# A nanobody against an Actinomycetota response regulator

A phenylalanine on a loop, just past two neighbouring glutamates, is the landmark of this site. The target is a response regulator transcription factor from Actinomycetota, possibly a single domain of it, and the binder is a nanobody. All structures and binding outcomes here are computed rather than measured.

Target sequence: MQGETESAEEREFGLTPRERDVLRLVADGRTDRQIAEELFISVKTAGAHVSNILAKLGVRSRVQAATAAHRHELI

Starting nanobody: QVQLVESGGGLVQAGGSLRLSCAASGRTSSIYIMGWFRQAPGKEREIVGAISINFGSTYYADSVRGRVTISRDYAQNTVYLQMNSLKPEDTAVYYCAAKDRSSRRLGLGPSKYDYWGQGTQVTVSS

Structure prediction before any mutation:
């Protein structure tokens, strides 16, 4: 009988703490402008975070990112 | 509704420090930003700074940057404004304000905040 250990990458996908904050807001349906306001960053920076999150999760859309966030307990 | 109550105002000498508190009560679950504003006699109300309730990120106006810190107490729905190196021009009524996520008003101006406290006077003597 062998045990299984999930890798940190499978549970975290390499998300930084700030990217987890942004993903939480994406999952709540926030726009880049709303993310920028709540985190006190520029809209450009918020958009860059979203793009990086999509790439790290291997998804193409914010809806897919929200689904992945819940499926993998990232938030 | 949400009620905001400021405390901690008073008289302090220039160069001194003061800590203001803002206690939030009521239906606070949709509050996502709390801000501190001030209004001196004859002047318009202006932002001092703000904090993201859920993420802890902070914003400070240039006029106070480096002299104030906003923090929160998770356990008590309380936000603090620590003010150091106070100057006579910091004399004002200080207000706590909160943004409700349902209003969807973006920006830092006072018209973008949904709830307001009654204010607390800070007087800085020279």
């Amino acid at each position: 009988m062998q045990g299984e250990t999930e890798s940190a990458e499978e549970r975290e996908f390499g998300l930084t703490p700030r990217e987890r904050d942004v993903l939480r807001l994406v999952a709540d349906g926030r726009t880049d402008r709303q993310i920028a306001e709540e985190l006190f960053i520029s809209v450009k920076t918020a958009g860059a975070h979203v793009s990086n999150i999509l790439a790290k999760l291997g998804v193409r859309s914010r809806v897919q990112a929200a689904t992945a966030a819940h499926r993998h307990e990232l938030i | 509704q949400v009620q905001l109550v400021e405390s901690g105002g008073g008289l302090v000498q220039a160069g001194g420090s003061l800590r203001l508190s803002c206690a939030a009560s009521g239906r606070t679950s949709s509050i996502y930003i709390m801000g501190w504003f001030r209004q001196a006699p004859g002047k318009e109300r202006e932002i001092v700074g703000a904090i993201s309730i859920n993420f802890g990120s902070t914003y400070y106006a240039d006029s106070v940057r480096g002299r104030v810190t906003i923090s929160r107490d998770y356990a008590q729905n309380t936000v603090y404004l620590q003010m150091n190196s106070l100057k006579p021009e910091d004399t004002a009524v200080y207000y706590c304000a909160a943004k409700d996520r349902s209003s969807r008003r973006l920006g830092l101006g006072p018209s973008k905040y949904d709830y307001w406290g009654q204010g607390t006077q800070v007087t800085v003597s020279s």

Numbering runs sequentially along each chain, with no antibody scheme, and residues are the binder's unless assigned to the target. Initially, Ile33, Ala50, Ser57, Tyr59 and Leu108 surround target Phe40. Tyr32, Lys99 and Gly107 make polar contacts with target Glu37, while Ser52 and Arg101 engage target Glu38. Each variant is built on and compared with the current lead, at first the starting nanobody.

## 1. Lys99Arg/Arg104Trp

Binding to the target under Lys99Arg/Arg104Trp is predicted to be impaired. In CDR3, Arg99 keeps the lysine's salt bridge to target Glu37, and Trp104 lies against target Arg30, Gln34 and Glu37, where the arginine had no lasting contact. These added contacts do not explain the decline.

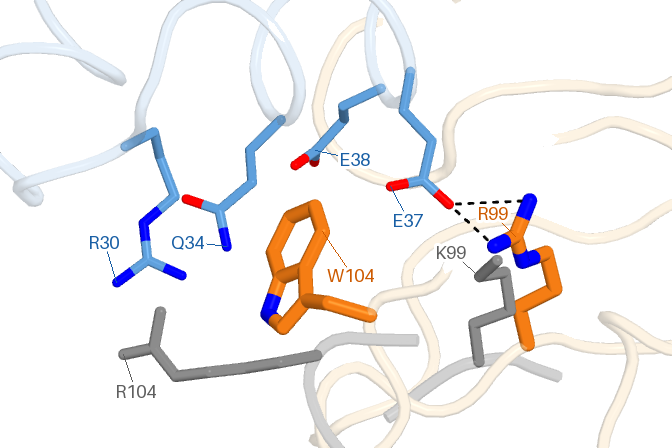
Lys99Arg/Arg104Trp near target Arg30, Gln34 and Glu37, with old side chains in gray, new ones in orange and target residues in blue. Here and below, any dashes link polar atoms that lie close in one sampled model; a bond that most other predictions lack is treated as absent in the text.

## 2. Ile51Ser/Ser57Met

The Ile51Ser/Ser57Met variant, modelled with the target, is seemingly a far weaker binder. In CDR2, position 51 only grazes target Phe40 either way, and Met57 inherits the serine's contacts with target Leu39 and Phe40. Ser52 loses its hydrogen bond to the target Glu38 backbone, so the loop may have shifted.

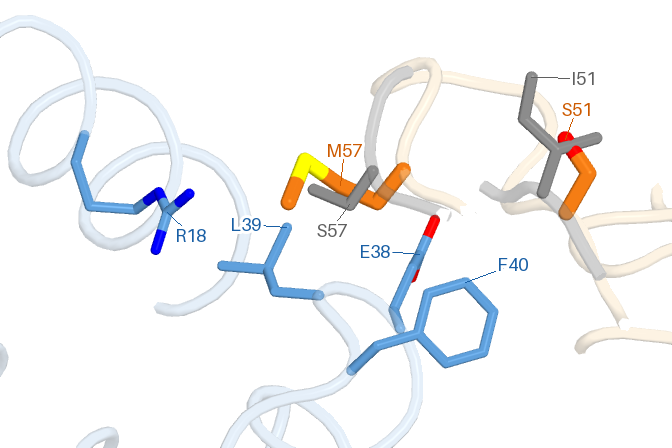
Ile51Ser/Ser57Met beside target Glu38, Leu39 and Phe40.

## 3. Ile51Met/Leu106His

The predicted binding verdict for Ile51Met/Leu106His is steady. Met51 remains marginal to the interface. In CDR3, Leu106 rests against target Arg33, Gln34 and Glu37, whereas histidine keeps the Gln34 contact and hydrogen-bonds to Glu37. The polar bond may offset the lost packing.

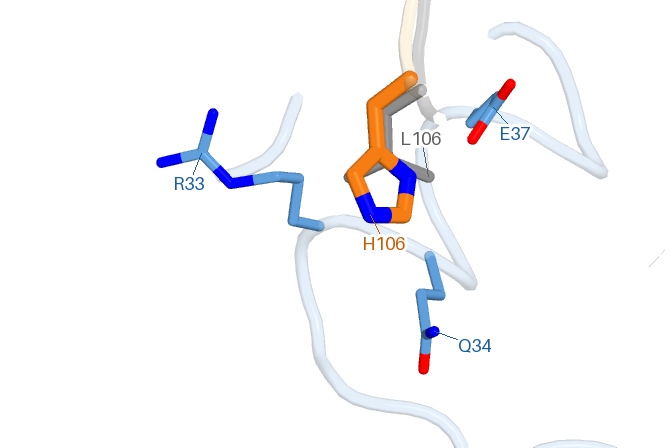
Leu106His with target Arg33, Gln34 and Glu37.

## 4. Asn54Arg

Modelling suggests that, upon Asn54Arg, the binder gains affinity for the target. The CDR2 asparagine only brushes target Glu38, but the longer, positive arginine reaches target Asp28. That salt bridge apparently outweighs the like charge of nearby target Arg24. This variant becomes the current lead.

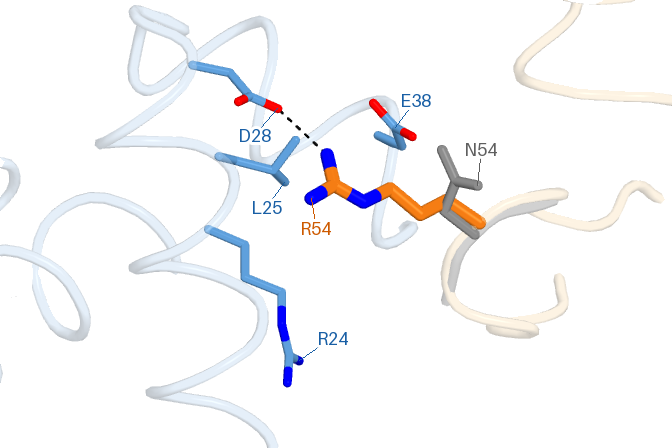
Asn54Arg with target Arg24, Asp28 and Glu38.

## 5. Ser52Ala/Phe55Arg

Binding under Ser52Ala/Phe55Arg is predicted to be severely impaired, and the complex cannot be placed reliably. In the lead's CDR2, Ser52 hydrogen-bonds to the target Glu38 backbone, and Phe55 covers target Asp21, Arg24, Leu25, Glu38 and Leu39. A charge probably suits the two leucines poorly, although the lost serine hydroxyl could also contribute.

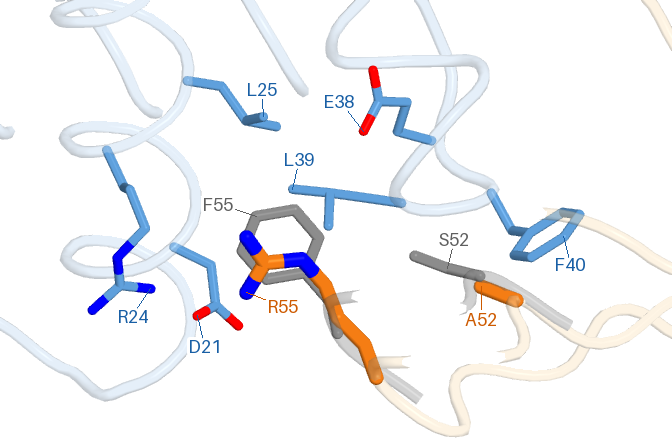
Ser52Ala/Phe55Arg near target Arg24, Leu25, Glu38 and Leu39.

## 6. Tyr32Trp/Ile51Phe

In the modelled complex, Tyr32Trp/Ile51Phe appears to be a much weaker binder. Trp32 in CDR1 still touches target Glu37 and Glu38 but lacks the tyrosine's hydrogen bond to Glu37, and Phe51 stays peripheral. Ile33 loses contact with target Glu37 and Leu108 with target Phe40, while Arg104 nears the like charge of target Arg30. Either larger ring could be disturbing the fit.

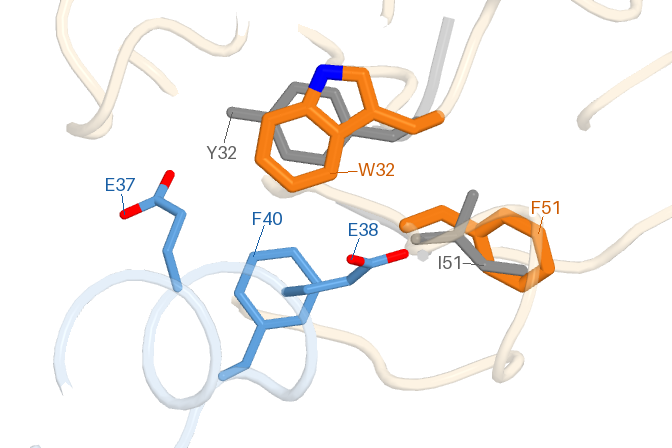
Tyr32Trp/Ile51Phe with target Glu37, Glu38 and Phe40.

## 7. Ala50Leu/Lys99Tyr

For Ala50Leu/Lys99Tyr, the computed binding verdict is greatly worsened. Leu50 in CDR2 meets target Phe40 as the alanine does, but neutral Tyr99 gives up the salt bridge to target Glu37. Tyr32 and Ile33 also lose hold of that glutamate. The lysine may organize this cluster, though crowding by the leucine cannot be excluded.

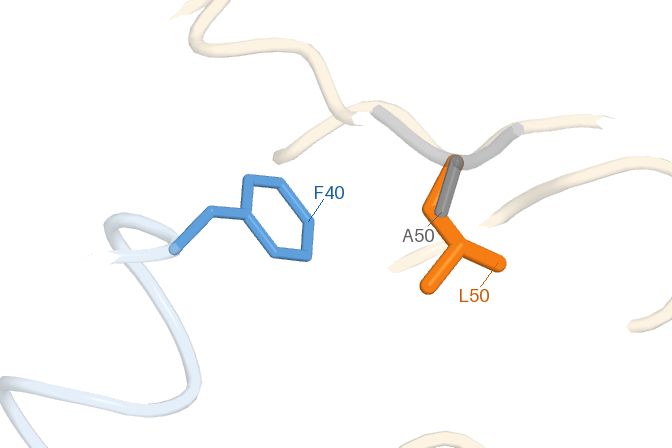
Ala50Leu beside target Phe40.

## 8. Ile31Leu

Modelling suggests that the binder retains its affinity upon Ile31Leu. Neither side chain at this CDR1 position makes lasting contact with the target, so the swap has little to alter. The current lead keeps Ile31.

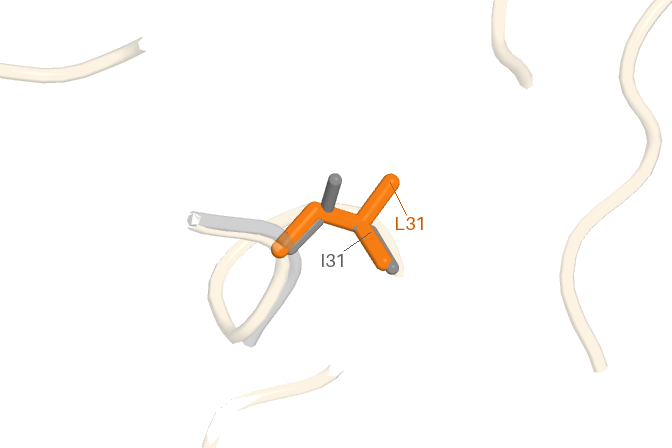
Ile31Leu, with no target residue close enough to be drawn.

## 9. Phe55Glu/Tyr59Trp

Predicted binding under Phe55Glu/Tyr59Trp is heavily impaired, with no dependable arrangement of the complex. Glutamate replaces the ring over target Leu25 and Leu39, putting a negative charge where target Asp21 and Glu38 could repel it. Tryptophan also enlarges a CDR2 residue that borders target Phe40, so the two effects cannot be separated.

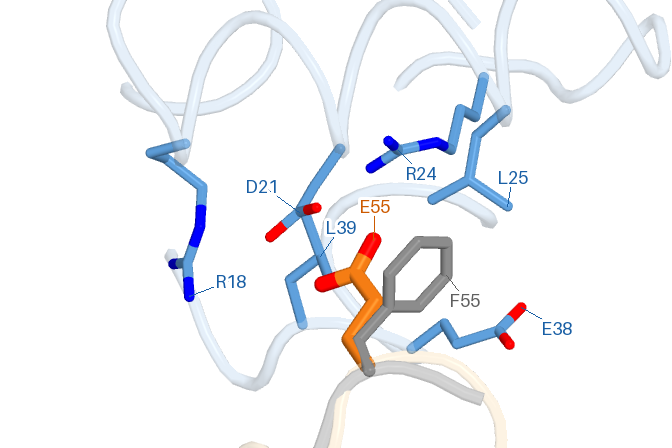
Phe55Glu, laid onto the lead's pose, with target Asp21, Leu25, Glu38 and Leu39.

## 10. Phe55Tyr

The modelled Phe55Tyr variant is seemingly a weaker binder. Tyrosine touches the same target residues as phenylalanine, and Arg54 gains contact with target Arg24. The contacts offer no clear cause, but the added hydroxyl finds no hydrogen bond to the target and may be costly to bury.

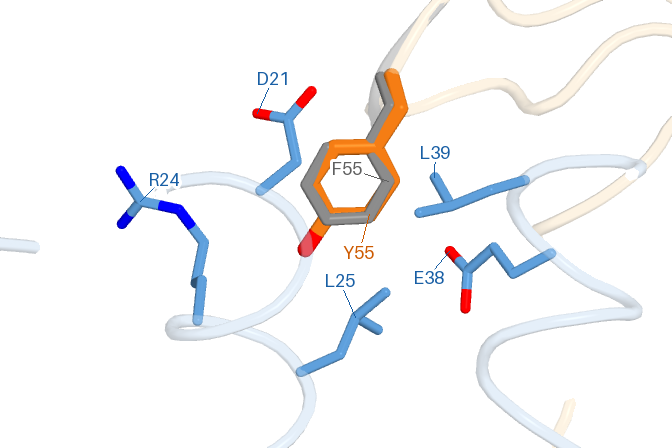
Phe55Tyr among target Asp21, Arg24, Leu25, Glu38 and Leu39.

## 11. Ser57Pro/Lys99Glu

The predicted verdict on binding for Ser57Pro/Lys99Glu is much worse. In the current lead, Ser57 hydrogen-bonds to target Arg18 and touches target Leu39 and Phe40, of which proline keeps only Leu39. Glu99 reverses the charge facing target Glu37, and both it and Tyr32 lose that partner. New contacts, including an Arg54 salt bridge to target Glu38, apparently cannot compensate.

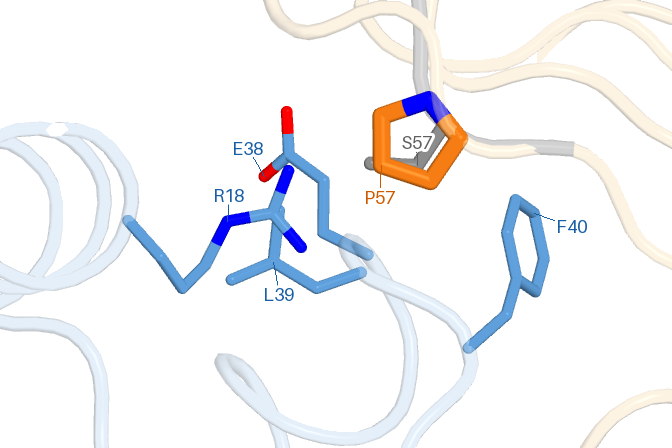
Ser57Pro with target Arg18, Leu39 and Phe40.

## 12. Gly107Pro

Modelling indicates that, upon Gly107Pro, the binder loses much of its affinity, and its position on the target becomes uncertain. This CDR3 glycine hydrogen-bonds to target Glu37 through its backbone. Proline has no amide hydrogen and restricts backbone shape, either of which could break that bond.

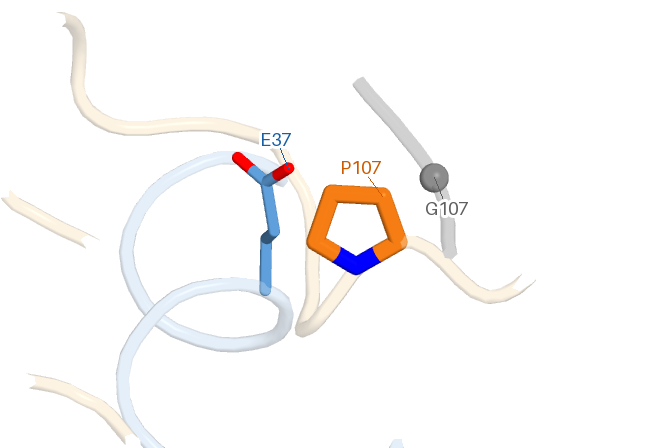
Gly107Pro, laid onto the lead's pose, beside target Glu37.

## 13. Ile33Leu

Binding under Ile33Leu is expected to be preserved. Both side chains at this CDR1 position rest against target Glu37 and Phe40, suggesting that a hydrophobic residue of this size serves with either branching. The lead is unchanged.

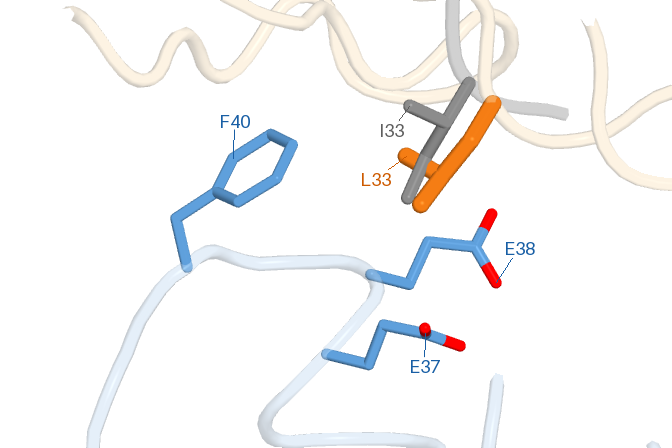
Ile33Leu with target Glu37 and Phe40.

## 14. Ala50Gln/Ser57Ile

The Ala50Gln/Ser57Ile variant is modelled as a far weaker binder, without a trustworthy docking position. Glutamine brings a longer, polar side chain to the alanine's place against target Phe40, and isoleucine removes the hydroxyl available to target Arg18. Either could be responsible.

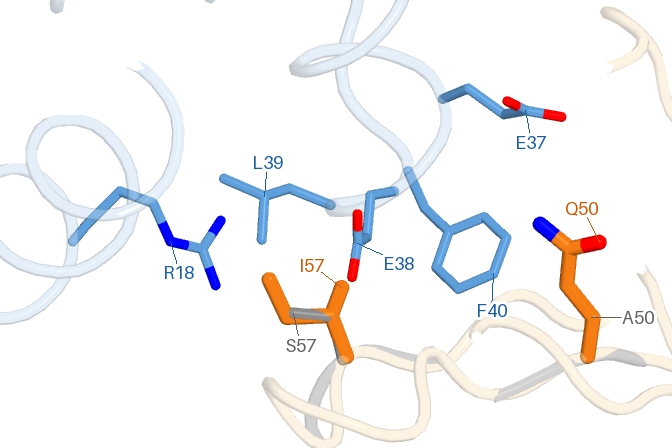
Ala50Gln/Ser57Ile, laid onto the lead's pose, near target Arg18, Leu39 and Phe40.

## 15. Tyr59Phe/Arg101Tyr

With Tyr59Phe/Arg101Tyr, the computed binding verdict is steady. Phe59 keeps the ring contact with target Phe40. In CDR3, Tyr101 trades a salt bridge to target Glu38 for a hydrogen bond and lies against target Arg30 without the arginine's like charge. These effects may cancel, and neither mutation is carried forward.

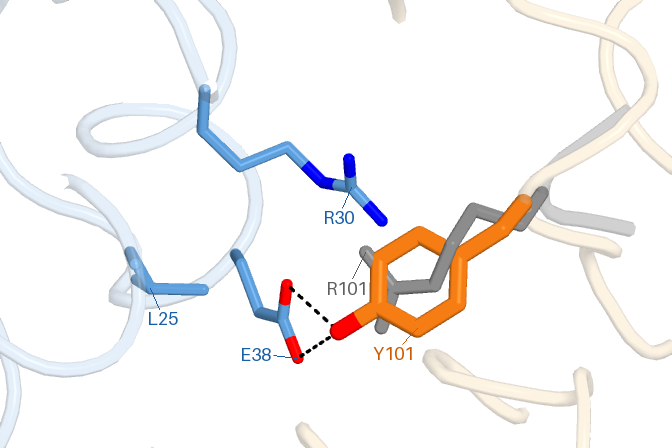
Arg101Tyr with target Arg30 and Glu38.

## 16. Ile33Arg

Modelling suggests that the binder loses affinity upon Ile33Arg. The arginine keeps the isoleucine's contacts with target Glu37 and Phe40 and adds a salt bridge and a hydrogen bond to Glu37. Burying a charge beside the aromatic ring may cost more than those bonds return.

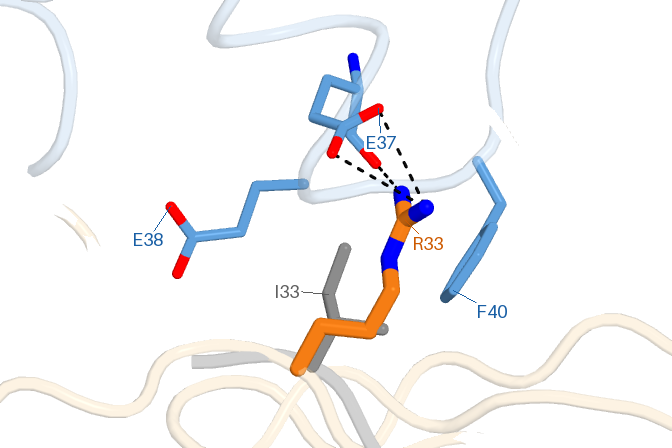
Ile33Arg beside target Glu37, Glu38 and Phe40.

## 17. Tyr32Arg/Tyr59Phe

Binding under Tyr32Arg/Tyr59Phe is predicted to be impaired. Arg32 replaces the hydrogen bond to target Glu37 with a salt bridge but approaches target Arg30, and Arg101 loses its bridge to target Glu38. Phe59 still meets target Phe40 and is tolerated in variant 15, so crowded positive charge is the likelier cause.

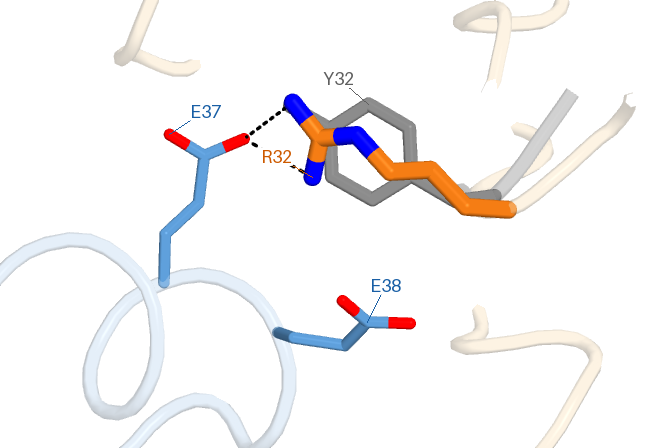
Tyr32Arg with target Glu37 and Glu38.

## 18. Arg104Gly/Tyr113Phe

The Arg104Gly/Tyr113Phe variant, modelled with the target, is seemingly a stronger binder. Neither CDR3 position holds a lasting target contact before or after, so the contacts leave the gain unexplained. An effect on loop shape is possible. Both mutations join Asn54Arg in the current lead.

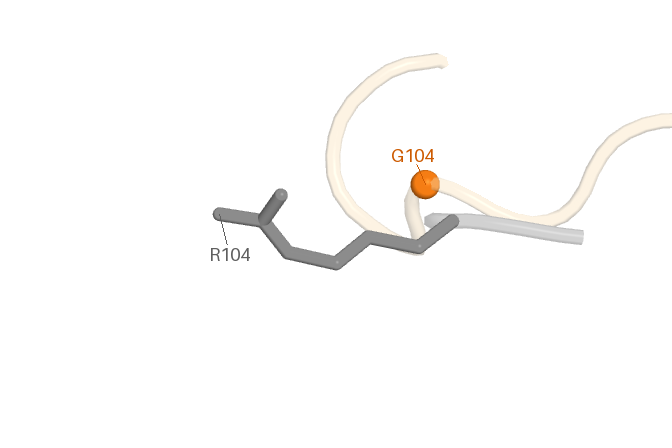
Arg104Gly, with no target residue near enough to be drawn.

## 19. Ser57Tyr/Gly109Glu

The predicted binding verdict for Ser57Tyr/Gly109Glu is improved. Tyr57 keeps the serine's contacts with target Leu39 and Phe40, and also lies against and hydrogen-bonds to target Arg18 and Asp21. Ser52 loses its bond to the target Glu38 backbone, and position 109 in CDR3 stays clear of the target. The tyrosine is the likelier source of the gain, though it is not tested alone. Both mutations are kept.

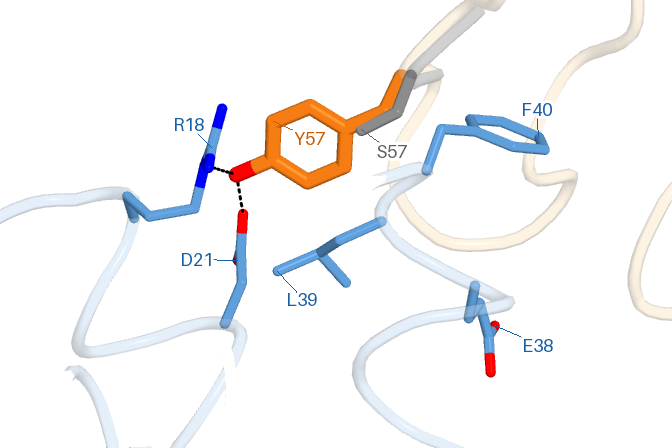
Ser57Tyr with target Arg18, Asp21, Leu39 and Phe40.

## What this target wants from a binder

The best design is variant 19, which carries Asn54Arg/Ser57Tyr/Arg104Gly/Gly109Glu/Tyr113Phe. Its interface is modelled with confidence, and its predicted binding is far better than that of the starting nanobody.

Final sequence: QVQLVESGGGLVQAGGSLRLSCAASGRTSSIYIMGWFRQAPGKEREIVGAISIRFGYTYYADSVRGRVTISRDYAQNTVYLQMNSLKPEDTAVYYCAAKDRSSGRLGLEPSKFDYWGQGTQVTVSS

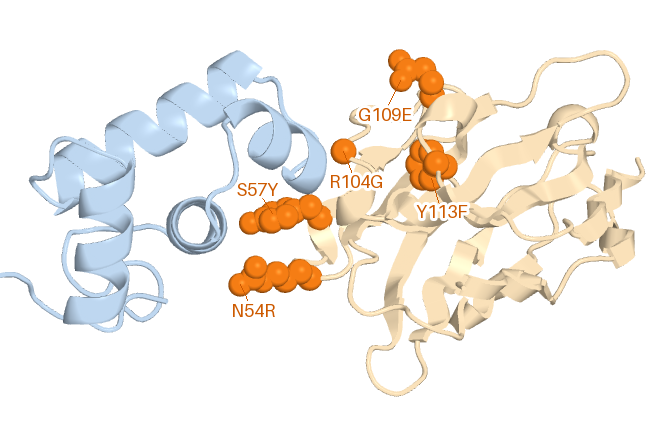
The final complex, with the target in pale blue, the binder in pale orange and side chains that differ from the start as orange spheres.

The predictions favor an uncharged surround for target Phe40: isoleucine or leucine at 33, alanine at 50, tyrosine or phenylalanine at 59, and leucine at 108. At 55 they favor phenylalanine against target Leu25 and its neighbours, where even tyrosine fares worse.

For target Glu37, they favor Tyr32, Lys99 and the backbone of Gly107. Target Glu38 accepts either arginine or tyrosine at 101. At the edge of the site, Arg54 pairs with target Asp28, the only gain traced to a single mutation, and Tyr57 offers a ring and hydroxyl to target Arg18 and Asp21. Gly104, Glu109 and Phe113 come from successful pairs, but their individual value is unknown.

The predictions argue against proline at 107, charge at 55, removal of the positive charge at 99, and extra arginines at 32 or 33, although several of these are seen only in paired mutations. Added contacts alone are a poor guide, since a new salt bridge accompanies a predicted gain at 54 and a predicted loss at 33, beside target Phe40.